The target is a glutaredoxin from unclassified Gammaproteobacteria.

Target sequence: MTVEVYTTKTCPYCFAAKDLLQKNKVTYKEYDVSFNPEMRRKLMNKTGLRTVPQVYINGKHVGGFTDLVNYFLANQ

Starting minibinder: SMVEKKKKLILNIMESLTNAIPFMIKQAVKDKRRARAMSRAVRRALKRGDYKRVLRIARKHSPELAREVRPVVEMYRTMLNLYRKLQ

All structures and changes in binding described here are computed predictions, not measurements.

## Mutant 1: A20L

Ala20, in the binder's first helix, only grazes the target's Pro12, Phe15 and Ala16. Replacing it with leucine is expected to help greatly, and A20L becomes the reference.

Leucine settles against the target's Pro12, Tyr13 and Ala16, probably filling a hydrophobic space that alanine leaves largely empty. Other contacts shift too: the binder's Met24 now reaches target Tyr13, its Leu82 reaches Leu73, and its Asn12 hydrogen-bonds to Asn24, while its Phe23 loses Thr10.

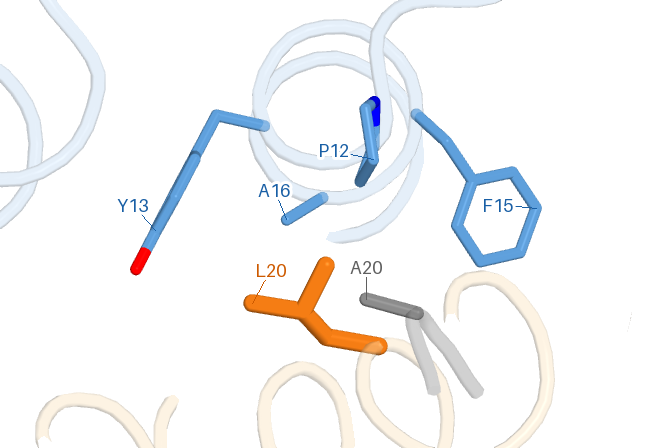
A20L beside target Pro12, Tyr13, Phe15 and Ala16, with the old side chain gray, the new one orange and the target's residues blue. Dashes in these pictures mark polar contacts in a single prediction; only those that persist from model to model count as bonds in the text.

## Mutant 2: M24K

One helical turn along, the binder's Met24 lies against the target's Pro12 and Tyr13. Lysine here is predicted to be severely damaging, so the reference stays.

Lysine reaches the same residues, so the likely problem is its chemistry. It brings a charge to a largely nonpolar patch, with no salt bridge to repay the cost of shedding water.

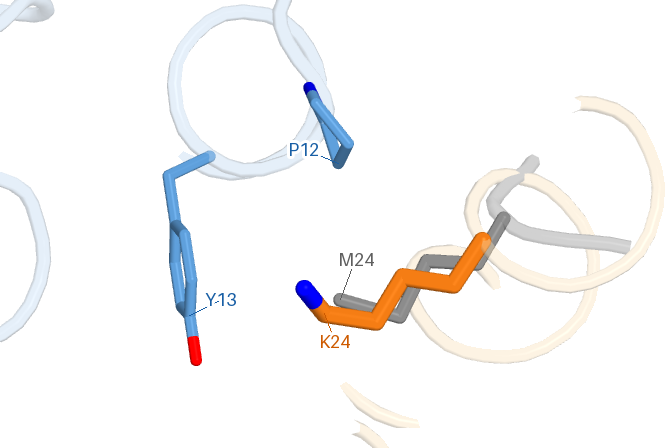
M24K with target Pro12 and Tyr13.

## Mutant 3: I13F

The binder's Ile13 nestles among the target's Leu20, Val69 and Leu73. The phenylalanine mutant underperforms in silico and is set aside.

The ring keeps target Leu20 and Val69 but loses Leu73. Both side chains are hydrophobic, which suggests that shape matters: a branched aliphatic group may fit this cluster better than a flat ring.

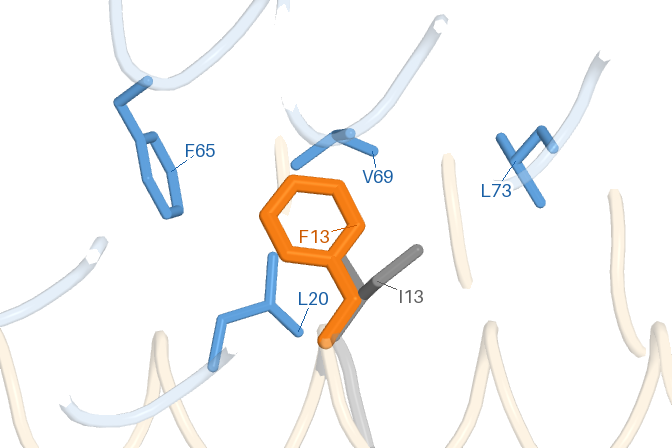
I13F among target Leu20, Phe65, Val69 and Leu73.

## Mutant 4: M79Y

Met79, in the binder's fourth helix, touches the target's Leu73. Tyrosine is predicted to be tolerated, with no gain to justify changing the reference.

It rests on target Val69 instead, while binder Met75 loses the target's Phe65 and binder Leu82 loses Leu73. The new contact may offset those losses, or these fourth-helix contacts may simply contribute little.

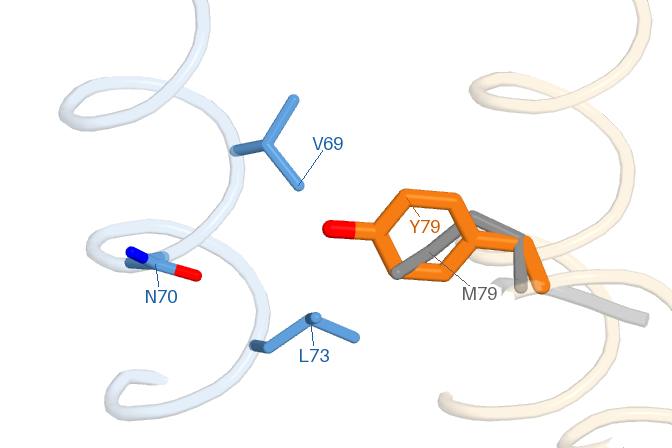
M79Y near target Val69, Asn70 and Leu73.

## Mutant 5: L17N

Back in the first helix, the binder's Leu17 leans on the target's Phe65. Asparagine at this position is expected to hurt, and leucine stays.

The new side chain only brushes Phe65. A short polar amide is probably a poor substitute for a hydrocarbon against an aromatic ring, and asparagine also favors helices less. Fresh contacts elsewhere, including binder Ser16 with Phe65, do not make up the difference.

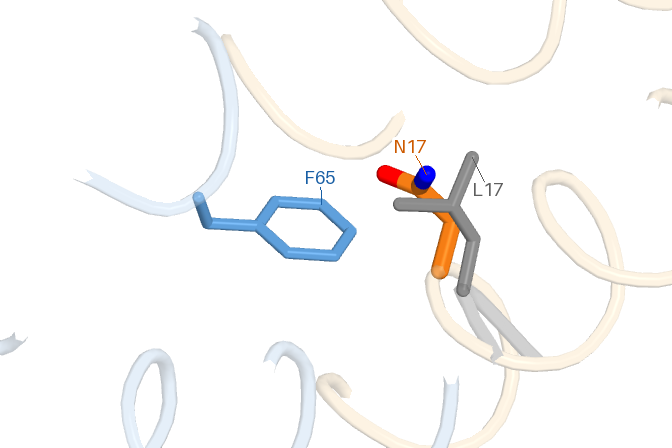
L17N next to target Phe65.

## Mutant 6: E15F

The binder's Glu15 lies alongside the target's Lys23. With phenylalanine in its place, the design underperforms in silico, leaving the reference unchanged.

The ring still touches Lys23, so the contacts alone do not explain the result. One plausible cause is the removal of a negative charge near the positive lysine.

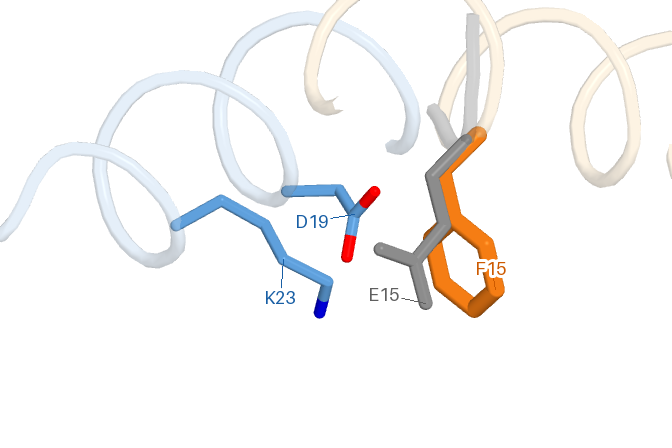
E15F near target Asp19 and Lys23.

## Mutant 7: L20F

Leu20 of the reference contacts the target's Pro12, Tyr13 and Ala16. Enlarging it to phenylalanine is predicted to be highly damaging, and leucine is retained.

Phenylalanine meets the same residues, but the binder's Met24 loses both Pro12 and Tyr13. The ring seems too bulky for the space and may prop the neighboring turn of helix away from the target.

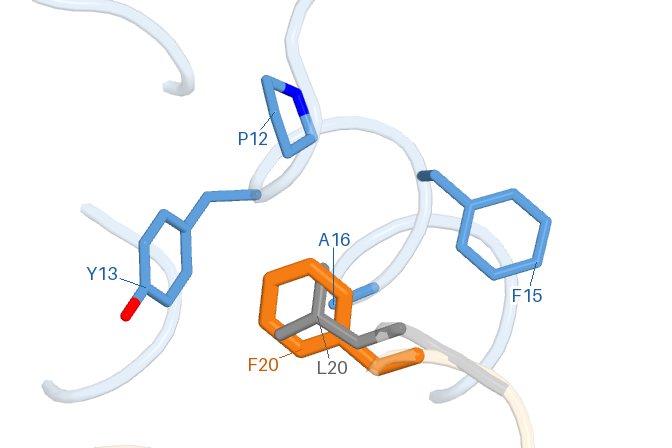
L20F with target Pro12, Tyr13, Phe15 and Ala16.

## Mutant 8: L20V

The same binder leucine, spanning target Pro12, Tyr13 and Ala16, now shrinks to valine. This mutation is expected to hurt, though less than phenylalanine, and is not kept.

Valine touches only Ala16, apparently too short to reach Pro12 and Tyr13. Taken together, alanine, valine, leucine and phenylalanine suggest a site with a narrow size preference, which leucine best satisfies.

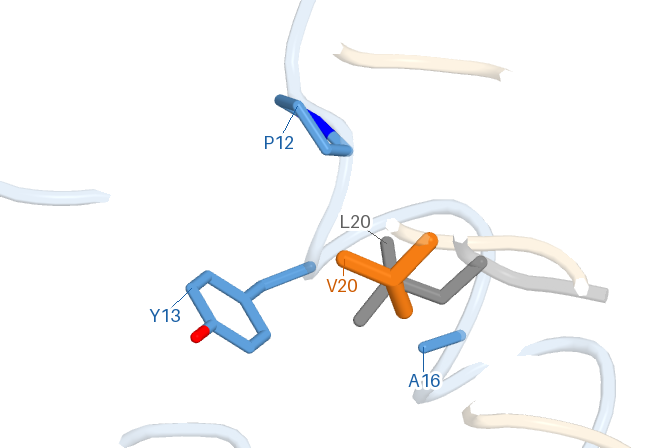
L20V with target Pro12, Tyr13 and Ala16.

## Mutant 9: N19Y

The binder's Asn19 touches the target's Phe15 and hydrogen-bonds to its Asp19. Swapping in tyrosine is predicted to be damaging, so asparagine remains.

Tyrosine loses the hydrogen bond and makes only glancing contact with Phe15. The larger side chain probably cannot find a snug position here, so it gives up a polar interaction without gaining aromatic packing.

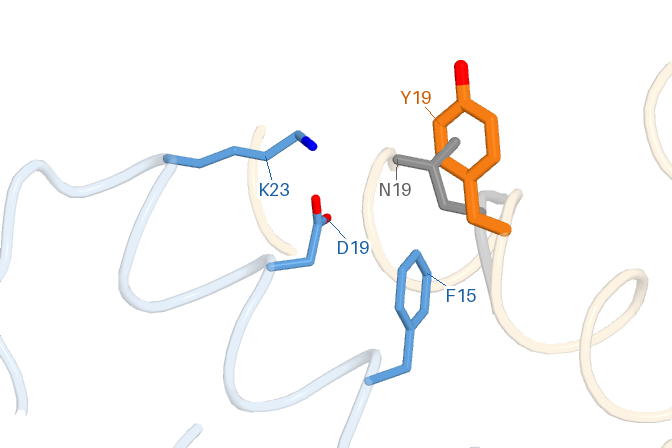
N19Y near target Phe15, Asp19 and Lys23.

## Mutant 10: M75Q

In the binder's fourth helix, Met75 rests against the target's Phe65. The glutamine mutant performs about as well as the reference in silico and is not adopted.

Glutamine trades that nonpolar contact for a hydrogen bond to target Thr66. Elsewhere, binder Asn19 loses target Phe15, and binder Gln27 loses its hydrogen bond to the Thr10 backbone. The gains and losses may roughly cancel.

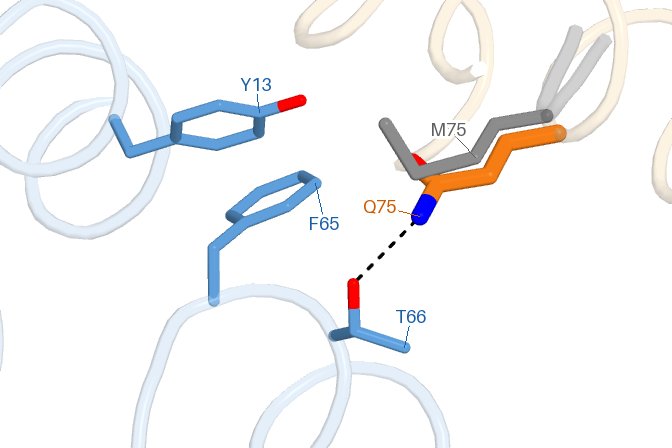
M75Q near target Tyr13, Phe65 and Thr66.

## Mutant 11: S16T

The binder's Ser16 hydrogen-bonds to the target's Asp19 and to the backbone of its Leu20. Threonine is predicted to be advantageous, and A20L/S16T becomes the reference.

Threonine keeps the bond to Asp19 and, although the backbone bond goes, now fits against the target's Ala16, Asp19 and Phe65. Its extra methyl group likely fills a small gap while the hydroxyl continues to serve the aspartate.

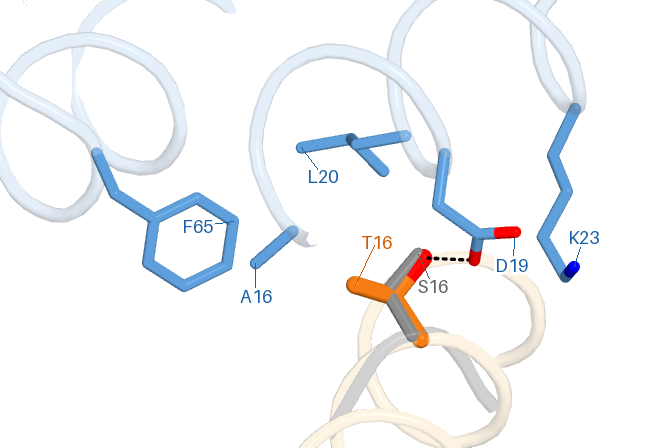
S16T among target Ala16, Asp19, Leu20, Lys23 and Phe65.

## Mutant 12: E15D

Binder Glu15, still beside the target's Lys23, is shortened to aspartate. The change is predicted to be tolerated but no better, so glutamate stays.

Aspartate keeps the contact and forms a salt bridge with Lys23. Exposed salt bridges often add little because water competes for both partners. Set beside E15F, this suggests that keeping the negative charge matters more than its exact placement.

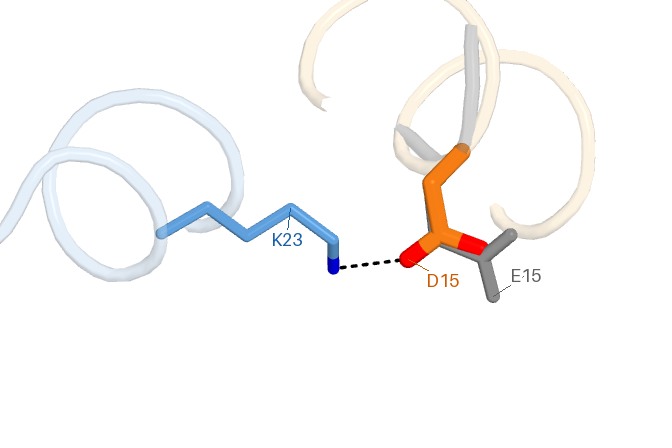
E15D next to target Lys23.

## Mutant 13: L17M

The binder's Leu17, which contacts target Phe65, is replaced by methionine. This is expected neither to help nor to hurt, and the reference holds.

Methionine maintains the Phe65 contact, though binder Ile13 slips away from target Val69. Given the result with asparagine, the position appears to need a medium-sized hydrophobic side chain, with some freedom in shape.

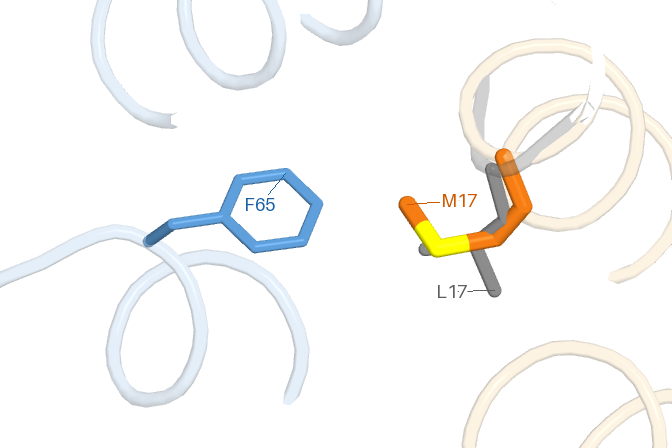
L17M against target Phe65.

## Mutant 14: F23H

The binder's Phe23 covers the target's Pro12 and Phe15. In silico, the histidine mutant is roughly level with the reference, which keeps its phenylalanine.

Histidine preserves both contacts. A flat ring may be enough here, even when it is smaller and more polar.

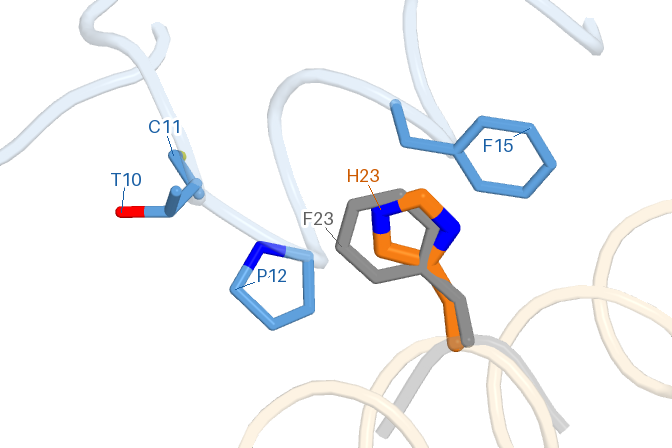
F23H near target Thr10, Cys11, Pro12 and Phe15.

## Mutant 15: L82V

Leu82, toward the end of the binder's fourth helix, touches the target's Leu73. Valine is predicted to be tolerated, without benefit, and is not carried forward.

The shorter side chain has no lasting contact with the target. That this costs nothing apparent suggests the leucine's contact is peripheral.

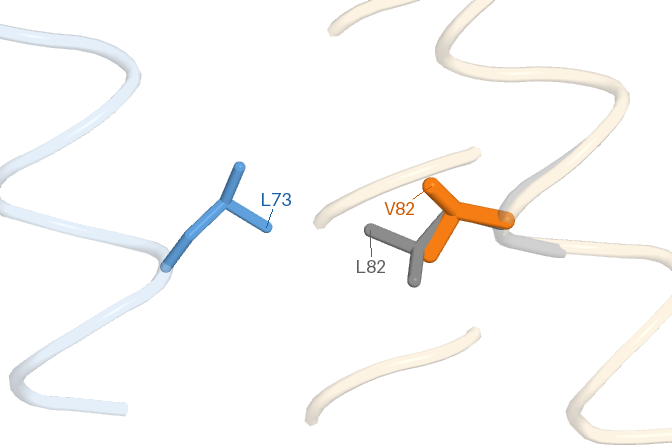
L82V near target Leu73.

## Mutant 16: L9V

The binder's Leu9 sits against the target's Phe72, Leu73 and Gln76. Trimming it to valine is expected to make little difference, and the reference is unchanged.

Valine keeps Phe72 and Gln76 but lets go of Leu73. The same substitution is predicted to hurt at binder position 20, so this end of the helix seems less demanding about size.

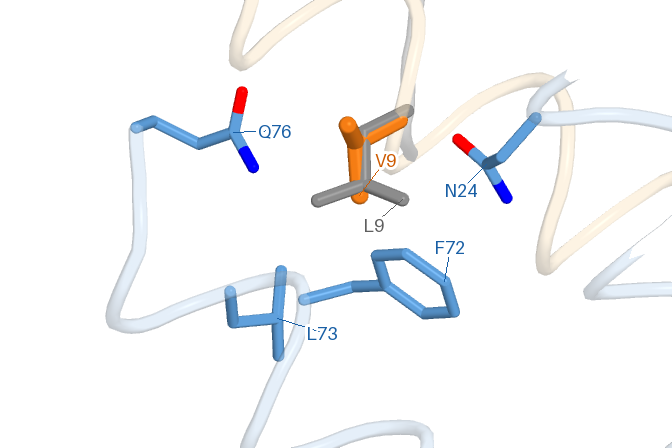
L9V near target Asn24, Phe72, Leu73 and Gln76.

## The resulting design

The best design overall is A20L/S16T. It far outperforms the starting minibinder in silico, and its interface is predicted with confidence.

Final sequence: SMVEKKKKLILNIMETLTNLIPFMIKQAVKDKRRARAMSRAVRRALKRGDYKRVLRIARKHSPELAREVRPVVEMYRTMLNLYRKLQ

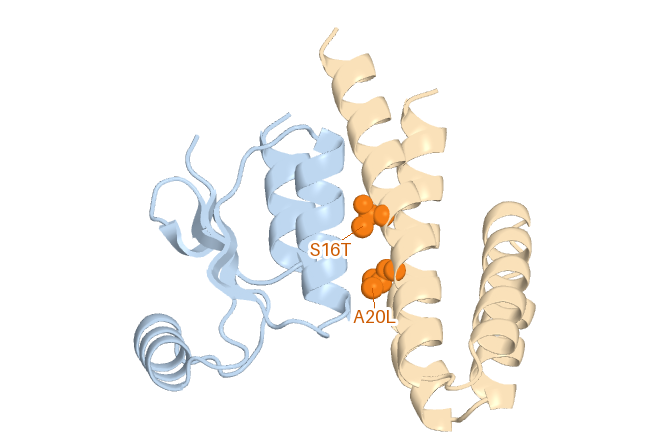
The final complex, with the target pale blue, the binder pale orange and the side chains that differ from the start shown as orange spheres.

## What this target wants from a binder

The predictions favor a well-fitted, mostly hydrophobic face on the binder's first helix. Positions 20 and 24 are the most sensitive of those tried: leucine at 20 for the target's Pro12, Tyr13 and Ala16, and an uncharged methionine at 24 for Pro12 and Tyr13. Isoleucine at 13 suits the target's Leu20, Val69 and Leu73, and either leucine or methionine at 17 suits its Phe65.

Polar side chains are favored where the target offers a partner: threonine at binder position 16 to bond with Asp19 while touching Ala16 and Phe65, asparagine at 19 beside Phe15 and Asp19, and an acidic residue at 15 near Lys23. Binder positions 9, 23, 75, 79 and 82 each accept the substitution tried, with no predicted gain.

The predictions argue against aromatic replacements at binder positions 13, 15, 19 and 20, a side chain shorter than leucine at 20, a short polar one at 17 and, especially, lysine at 24.